Mutations in a minibinder against a DUF3305 domain-containing protein from Pseudomonadota

Target sequence: MQHPSFTAAVLMQWTRLNDRWQSEKWEAVGVTGDEGAPPPPTLPGPVLLHQDHASARWLHPGYALTLYRDEAEGYYLNLSAPQPFVFVTWRLEDGMARPTSLTLSYNEAARMMDAGEQVDGVPMPEPWRASLAAFVALHYRPETKRNRARPPSFKGARRDEP

Starting binder sequence: QRNGFPLTAEEFKNALKQLRRMARKADPDAVRQILRILQDELETVDLSDEDRAEFEYFIRKYL

Modelled complex:
Amino acid sequence: MQHPSFTAAVLMQWTRLNDRWQSEKWEAVGVTGDEGAPPPPTLPGPVLLHQDHASARWLHPGYALTLYRDEAEGYYLNLSAPQPFVFVTWRLEDGMARPTSLTLSYNEAARMMDAGEQVDGVPMPEPWRASLAAFVALHYRPETKRNRARPPSFKGARRDEP
Amino acid sequence: QRNGFPLTAEEFKNALKQLRRMARKADPDAVRQILRILQDELETVDLSDEDRAEFEYFIRKYL
Repeated sequence: MQHPSFTAAVLMQWTRLNDRWQSEKWEAVGVTGDEGAPPPPTLPGPVLLHQDHASARWLHPGYALTLYRDEAEGYYLNLSAPQPFVFVTWRLEDGMARPTSLTLSYNEAARMMDAGEQVDGVPMPEPWRASLAAFVALHYRPETKRNRARPPSFKGARRDEP
Repeated sequence: QRNGFPLTAEEFKNALKQLRRMARKADPDAVRQILRILQDELETVDLSDEDRAEFEYFIRKYL
């Protein structure tokens, strides 16, 4: 049984706003990364790619993302959307937006938004989409109820276990 | 820029410059990740011969 994992980099963008109530905006604008690459043991810190008076772009490498069976419905829903996303949760720390976690689950992203977190959706890399589709095909079983079977453990493992 | 993750030529060059600094102190896995990102972008970026040679040096050393 495999739990696909990715080591990702997040592109964060700062934009100056001409707005009385909000002088700036931070947002996640892109994600890339490799399946199976080991994450660094500590986050290496952001890399400034571009900065002028109107905007800045920061690359945040080293973020681990692992697929879990109990999120398979959320993965299925994401894949069913016209544009599958990577959901990036971030927080403002010392005046900079820092990614804190990534998920491919619509359900997990919704829970984080309900908890008050800042969550941005960015286009899913095509190789990740293929891997996610394979994981969903293996672990998401929407027709289980038609068999009248009651295997509670059939729904998958805990989030932090393979 | 919500749709893309292609870097501009300026951004590629800035990442490469940062990579020089990181190579002395960064975790090798972080250096490799940045190099793979740059490698994926190489087809869309016009680099000088000097910058291309330096990028290829880093590829041989770390990947």

All structures and binding outcomes here are computed predictions, not measurements.

1. The first candidate changes binder Gln1 to Glu and Asn14 to Trp. Gln1 has no steady contact, while Asn14, in helix 1, lies against target Leu49 and hydrogen-bonds to its backbone. This binder is predicted to grip the target far less well and has no reliable pose. Tryptophan probably cannot reproduce the small amide's bond. The start remains the working design.

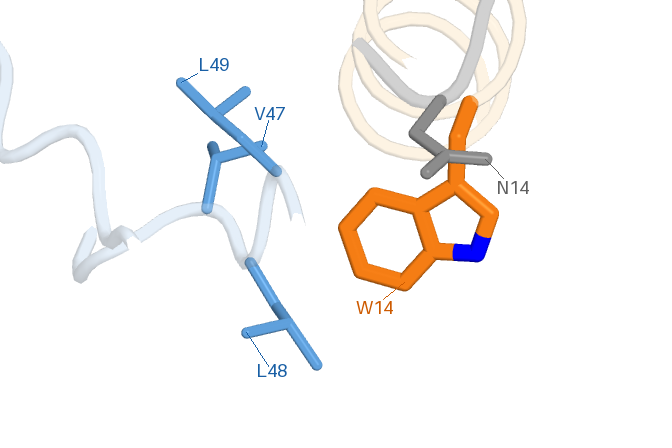
Asn14 to Trp, overlaid on the starting pose near target Val47, Leu48 and Leu49, with the old side chain gray, the new orange and target residues blue. The close-ups each come from a single predicted structure, whose polar contacts are dashed; a bond that most other predictions lack is treated as absent in the text.

2. Asp27 to Trp, Ala30 to Ile and Ile37 to Trp alter one loop and two helix 2 residues, which touch target Pro40, Pro44 and Thr32, respectively. With these in place, predicted binding is far weaker, and placement is uncertain. Three larger side chains may crowd the interface.

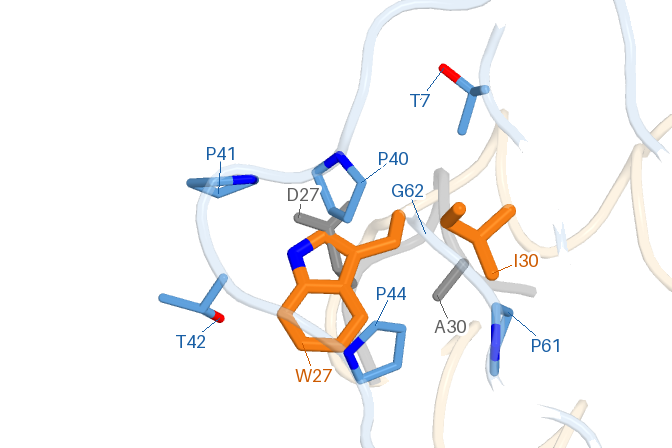
Ala30 to Ile and Asp27 to Trp near target Pro40, Pro44 and Pro61.

3. Phe5 to Gly removes a ring in the N-terminal loop that lies on target Leu11, Gly30, Thr32 and Leu59; Gln18 to Arg alters a contact with target Val47. The modelled complex is less stable, with no dependable pose. Glycine leaves a largely nonpolar patch uncovered, a likely cost.

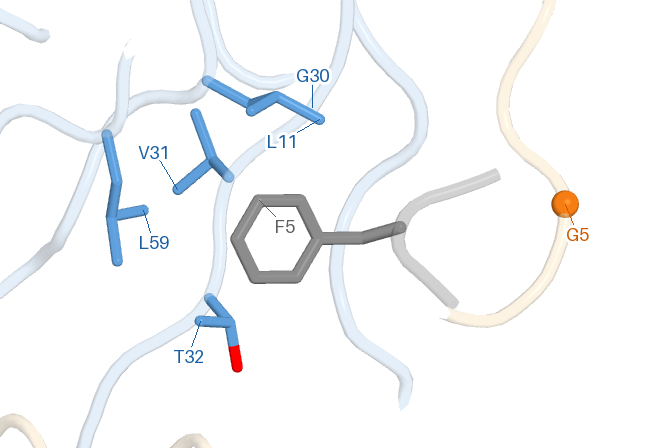
Phe5 to Gly, overlaid on the starting pose near target Leu11, Thr32 and Leu59.

4. Arg2 to Met, Phe5 to Ile and Leu7 to Val all affect that loop, where Arg2 grazes target Val29 and Pro123, and Leu7 grazes target Leu49 and Arg57. The predicted interaction suffers, and the pose is unresolved. Isoleucine is hydrophobic but may not cover the same area as the flat ring.

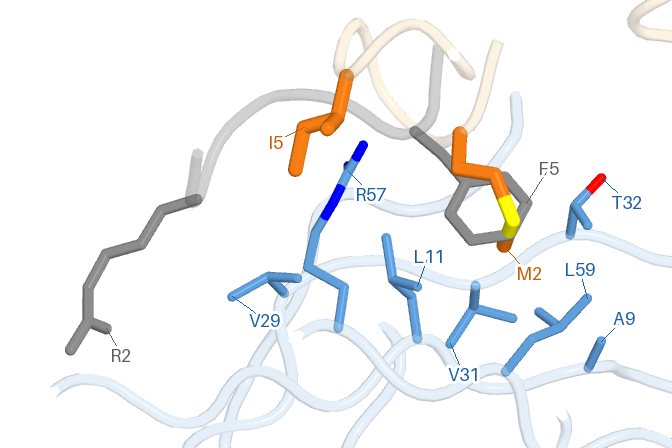
Phe5 to Ile and Arg2 to Met near target Leu11, Val29 and Leu59.

5. This candidate combines Leu7 to Arg, Asp27 to Phe and Asp29 to Glu. Leu7 is close to target Arg57, Asp27 rests on target Pro40, and Asp29 brushes target Pro38 to Pro40. Predicted binding drops sharply, leaving no clear pose. Repulsion between the two arginines is one possible cause.

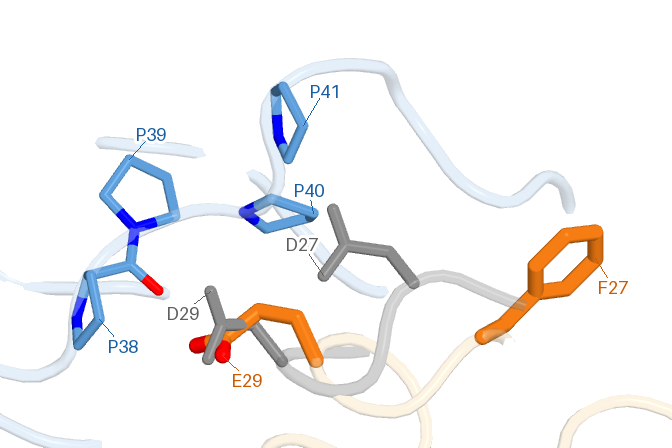
Asp27 to Phe and Asp29 to Glu, overlaid on the starting pose beside target Pro38 through Pro41.

6. Leu7 to Phe and Asn14 to His change two neighbors of target Leu49, while Met22 to Glu replaces a faint contact with target Pro44 and Val47. The binder is expected to grip far less well and cannot be placed reliably. Histidine may miss the backbone bond, and glutamate brings charge near nonpolar residues.

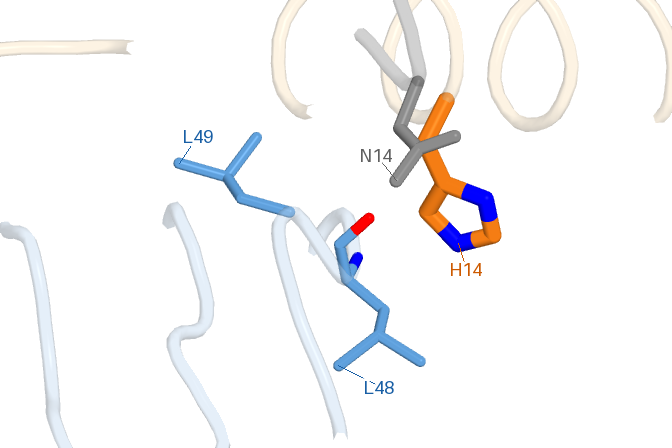
Asn14 to His beside target Leu48 and Leu49.

7. Gln18 to Ala and Ala30 to Gly shorten residues touching target Val47 and Pro44. Gln33 to Leu replaces an amide that hydrogen-bonds to the target backbone at Thr7, Ala8 and Gly62. Predicted binding is stronger, and this becomes the working design. Ala18 retains its contact, Gly30 only brushes Pro44, Leu33 meets target Pro40, Pro44 and Pro61, and binder Ile34 gains Pro61. Nonpolar contact with the prolines may outweigh the lost bonds.

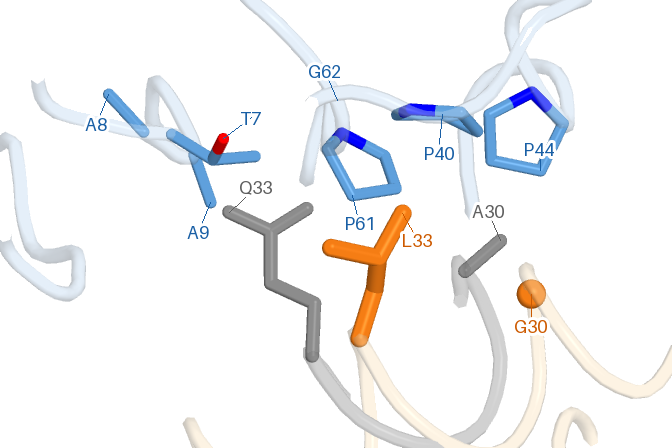
Gln33 to Leu and Ala30 to Gly near target Pro40, Pro44 and Pro61.

8. Gly4 to Tyr and Asp29 to Phe put rings where the binder skims target Val29 and Val31, and Pro40 and Pro41, respectively. Ile37 to Ser alters a residue seated on target Ala9, Thr32 and Leu59. The modelled complex is much less stable, its pose uncertain. Serine may be too polar and short for that seat.

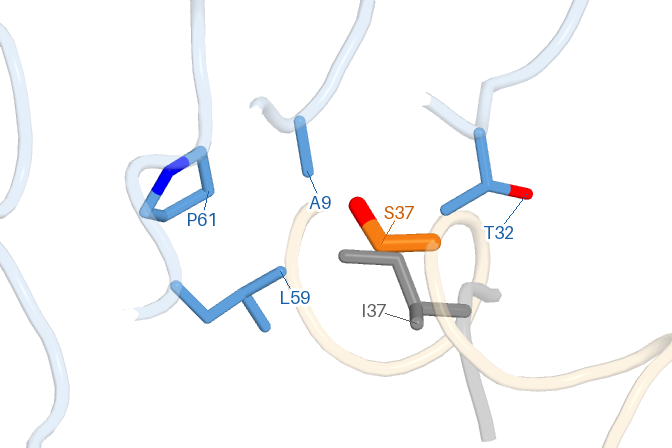
Ile37 to Ser near target Ala9, Thr32 and Leu59.

9. Gly4 to Ala accompanies Glu10 to Asp and Arg36 to Gln. Glu10 hydrogen-bonds to target His50, and Arg36 forms a salt bridge with target Asp34. The predicted interaction suffers. Ala4 reaches target Pro123, but Asp10 merely grazes target Leu49 and Gln36 has no steady partner. Losing both polar links probably outweighs the gain.

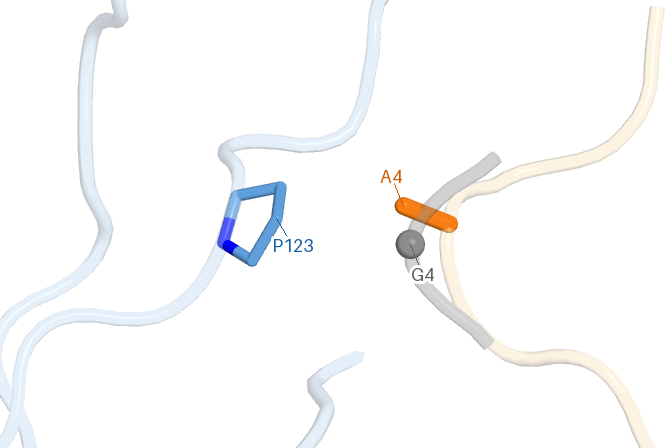
Gly4 to Ala beside target Pro123.

10. Ile37 to Val, made alone, trims one methyl group from the residue on target Ala9, Thr32 and Leu59. Predicted binding goes up, and the mutation is kept. Val37 retains Thr32 and Leu59, binder Leu33 adds target Gly62, and binder Asp40 hydrogen-bonds to Thr32. A smaller, still nonpolar side chain may let helix 2 settle closer.

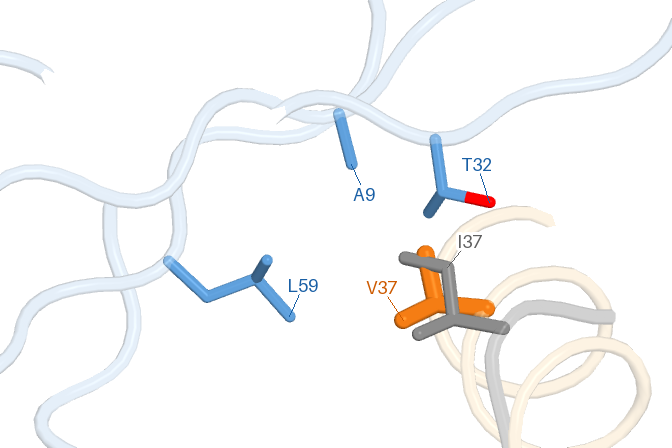
Ile37 to Val near target Ala9, Thr32 and Leu59.

11. Ile34 to Val shortens a contact with target Pro61. Asp40 to Thr replaces a residue that bonds to target Thr32 but lies near the like-charged target Asp34. The binder is predicted to grip better, and both mutations carry forward. Val34 only grazes target Val47 and Pro61, and Thr40 grazes Thr32, so relief of charge repulsion is a likelier explanation than packing.

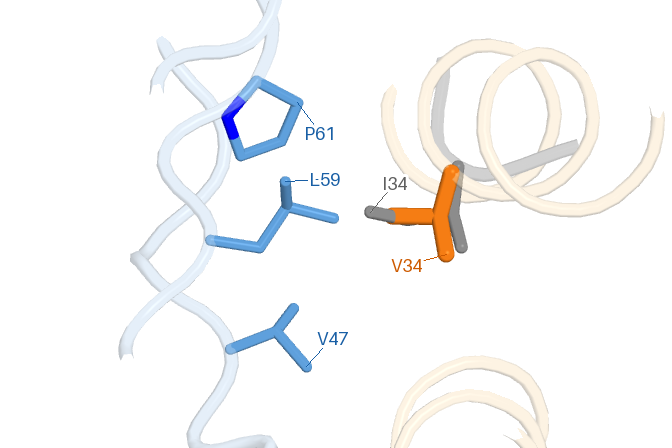
Ile34 to Val near target Val47, Leu59 and Pro61.

12. The mutations are Pro6 to Glu, Glu10 to Tyr and Glu11 to Thr. Pro6 brushes target Arg57, Glu10 bonds to target His50, and Glu11 lies on target Leu49 and His50 while forming a salt bridge with Arg57. Predicted binding is far weaker than for the working design, with no trustworthy pose. Helix 1 loses two acidic partners for these target residues, a plausible cause.

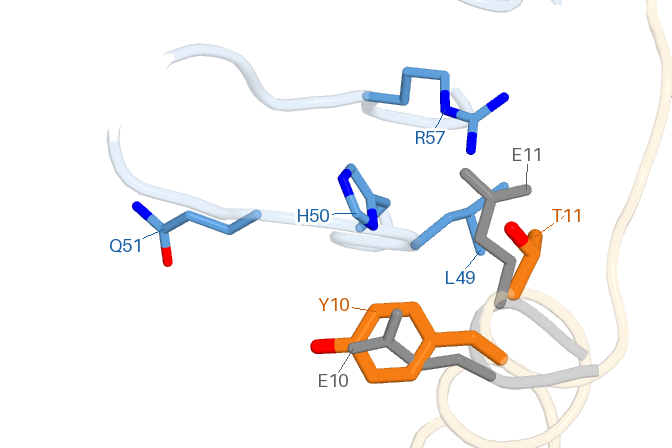
Glu11 to Thr and Glu10 to Tyr near target Leu49, His50 and Arg57.

13. Asn14 to Tyr replaces the amide bonded to target Leu49, and Val37 to Leu enlarges the contact with target Thr32 and Leu59. The computed complex is far less stable and lacks a definite pose. Tyrosine may forfeit the bond, and leucine may fit poorly where valine suffices.

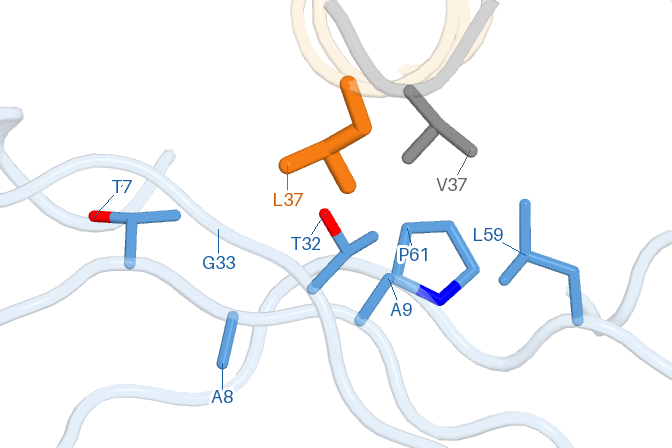
Val37 to Leu near target Ala9, Thr32 and Leu59.

14. Leu7 to Asp, Glu11 to Val and Asn14 to Gln change three residues around target Leu49, including the salt-bridge partner of target Arg57. The predicted interaction suffers greatly, and placement is unreliable. Valine cannot form that bridge, and glutamine may hold its amide too far out for the backbone bond.

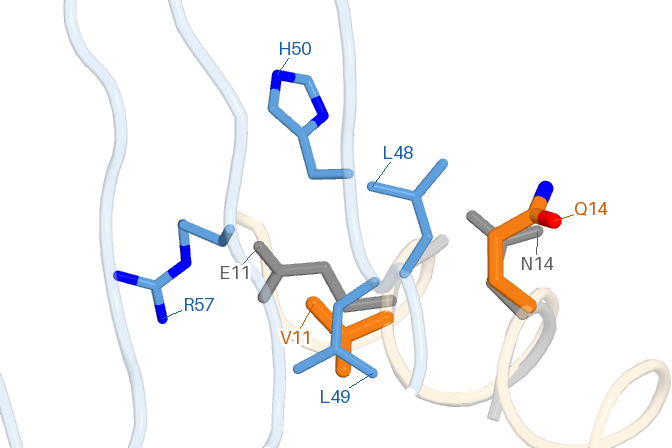
Glu11 to Val and Asn14 to Gln, overlaid on the working design's pose near target Leu49, His50 and Arg57.

15. Arg2 to Pro and Asn3 to Tyr replace loop residues now without steady contacts. Leu33 to Ala shortens a residue touching target Pro40, Pro44, Pro61 and Gly62. Predicted binding rises, giving a new working design. The Pro2 backbone hydrogen-bonds to target Arg57, which Tyr3 grazes; Ala33 keeps Pro61, and binder Asp29 gains target Pro41. A better-anchored loop may contribute, and position 33 appears not to need bulk.

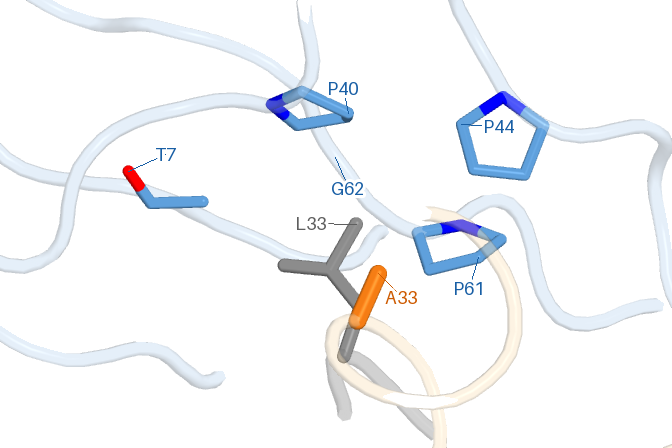
Leu33 to Ala near target Pro40, Pro44 and Pro61.

16. Phe5 to Tyr adds a hydroxyl to the ring on target Leu11, Gly30, Val31, Thr32 and Leu59. Gly30 to Ile and Thr40 to Tyr enlarge residues that skim target Pro44, and Thr32 and Asp34, respectively. The modelled grip is far worse. Ile30 meets Pro44, Tyr40 meets Thr32 and target Gly33, and binder Leu7 and Glu41 gain contacts. However, Tyr5 only brushes Leu11 and Val31, and binder Glu11 stops packing against target His50 and Arg57. The added bulk may unseat both anchors.

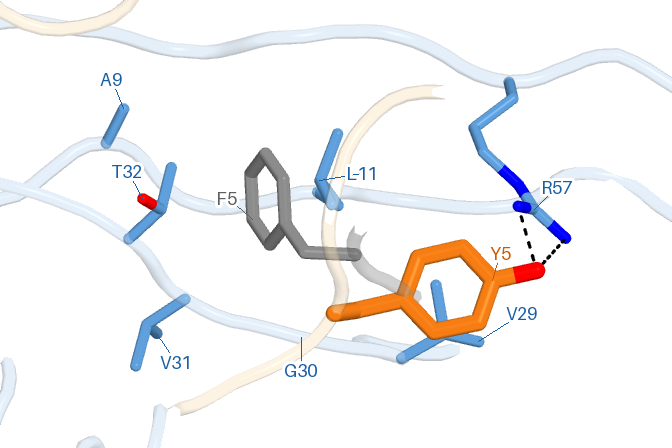
Phe5 to Tyr near target Leu11, Val31 and Thr32.

17. Asp29 to Trp alters a contact with target Pro41, and Arg36 to His replaces a residue now only grazing target Asp34 and Ala37. Predicted binding is weaker. Trp29 covers target Pro40 and Pro41, while His36 bonds to Asp34 and touches Ala37. These added contacts leave the decline unexplained.

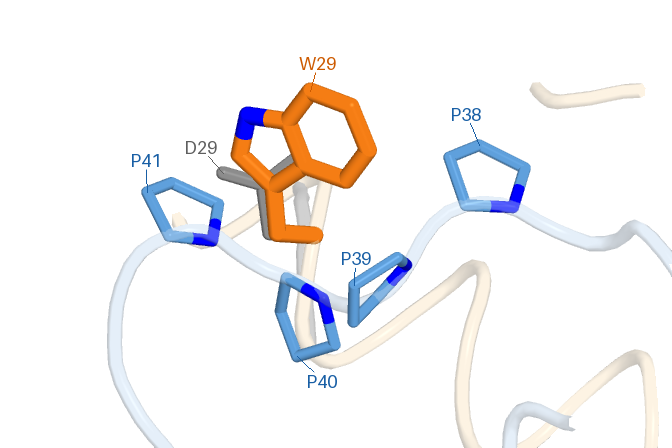
Asp29 to Trp beside target Pro38 through Pro41.

18. Pro6 to Glu changes a residue that brushes target Arg57, and Leu42 to Ile changes one with no steady contact. The modelled complex is more stable, and both are retained. Neither new residue steadily touches the target, but binder Tyr3 gains target Pro127, while Glu11 loses its packing against Arg57. The effect may be indirect, through a repositioned loop.

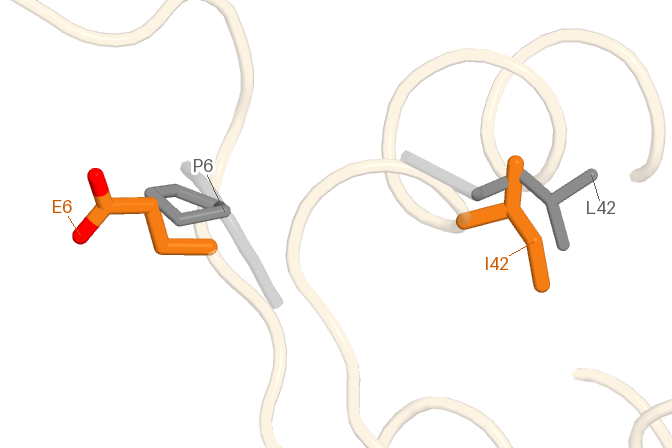
Pro6 to Glu and Leu42 to Ile, with no target residue close enough to draw.

19. Phe5 to His replaces the ring spanning target Ala9, Leu11, Gly30 through Thr32, and Leu59; Leu7 to Arg replaces a contact with target Leu49. The predicted interaction suffers severely, with no credible pose. Both bring polar groups to largely nonpolar surfaces, which probably disfavors packing.

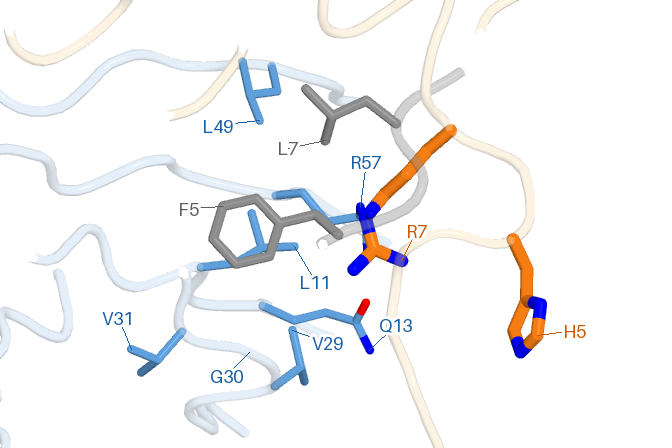
Phe5 to His and Leu7 to Arg, overlaid on the working design's pose near target Leu11, Leu49 and Arg57.

Candidate 18 is the best design, with a confidently modelled interface and far better predicted binding than the start. It accumulates the changes from candidates 7, 10, 11, 15 and 18.

Final binder sequence: QPYGFELTAEEFKNALKALRRMARKADPDGVRAVLRVLQTEIETVDLSDEDRAEFEYFIRKYL

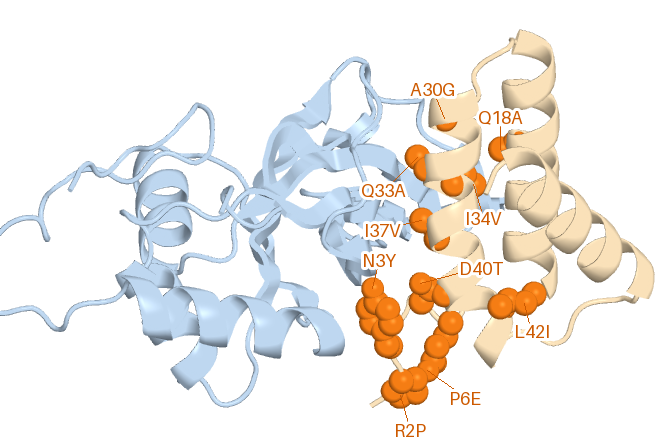
The final complex, with the target pale blue, the binder pale orange and side chains that differ from the start as orange spheres.

The predictions favor a binder loop with Phe5 on the target patch around Leu11 and Leu59, a nonpolar Leu7 on target Leu49, and Tyr3 against target Thr32, Pro125 and Pro127, bonded to the Gly33 backbone. In helix 1, they favor acidic Glu11 paired with target Arg57 and the short amide of Asn14 bonded to the Leu49 backbone. Every candidate replacing Phe5, Leu7, Glu11 or Asn14 fares worse, though always with other mutations present.

Elsewhere, the predictions favor small nonpolar side chains: binder Ala18 on target Val47, Ala33 and Val34 on target Pro61, and Val37 on target Leu59. Only Val37 is tested alone. They suggest avoiding bulk at binder positions 30 and 37, polar replacements for Phe5 or Leu7, and negative charge beside target Asp34.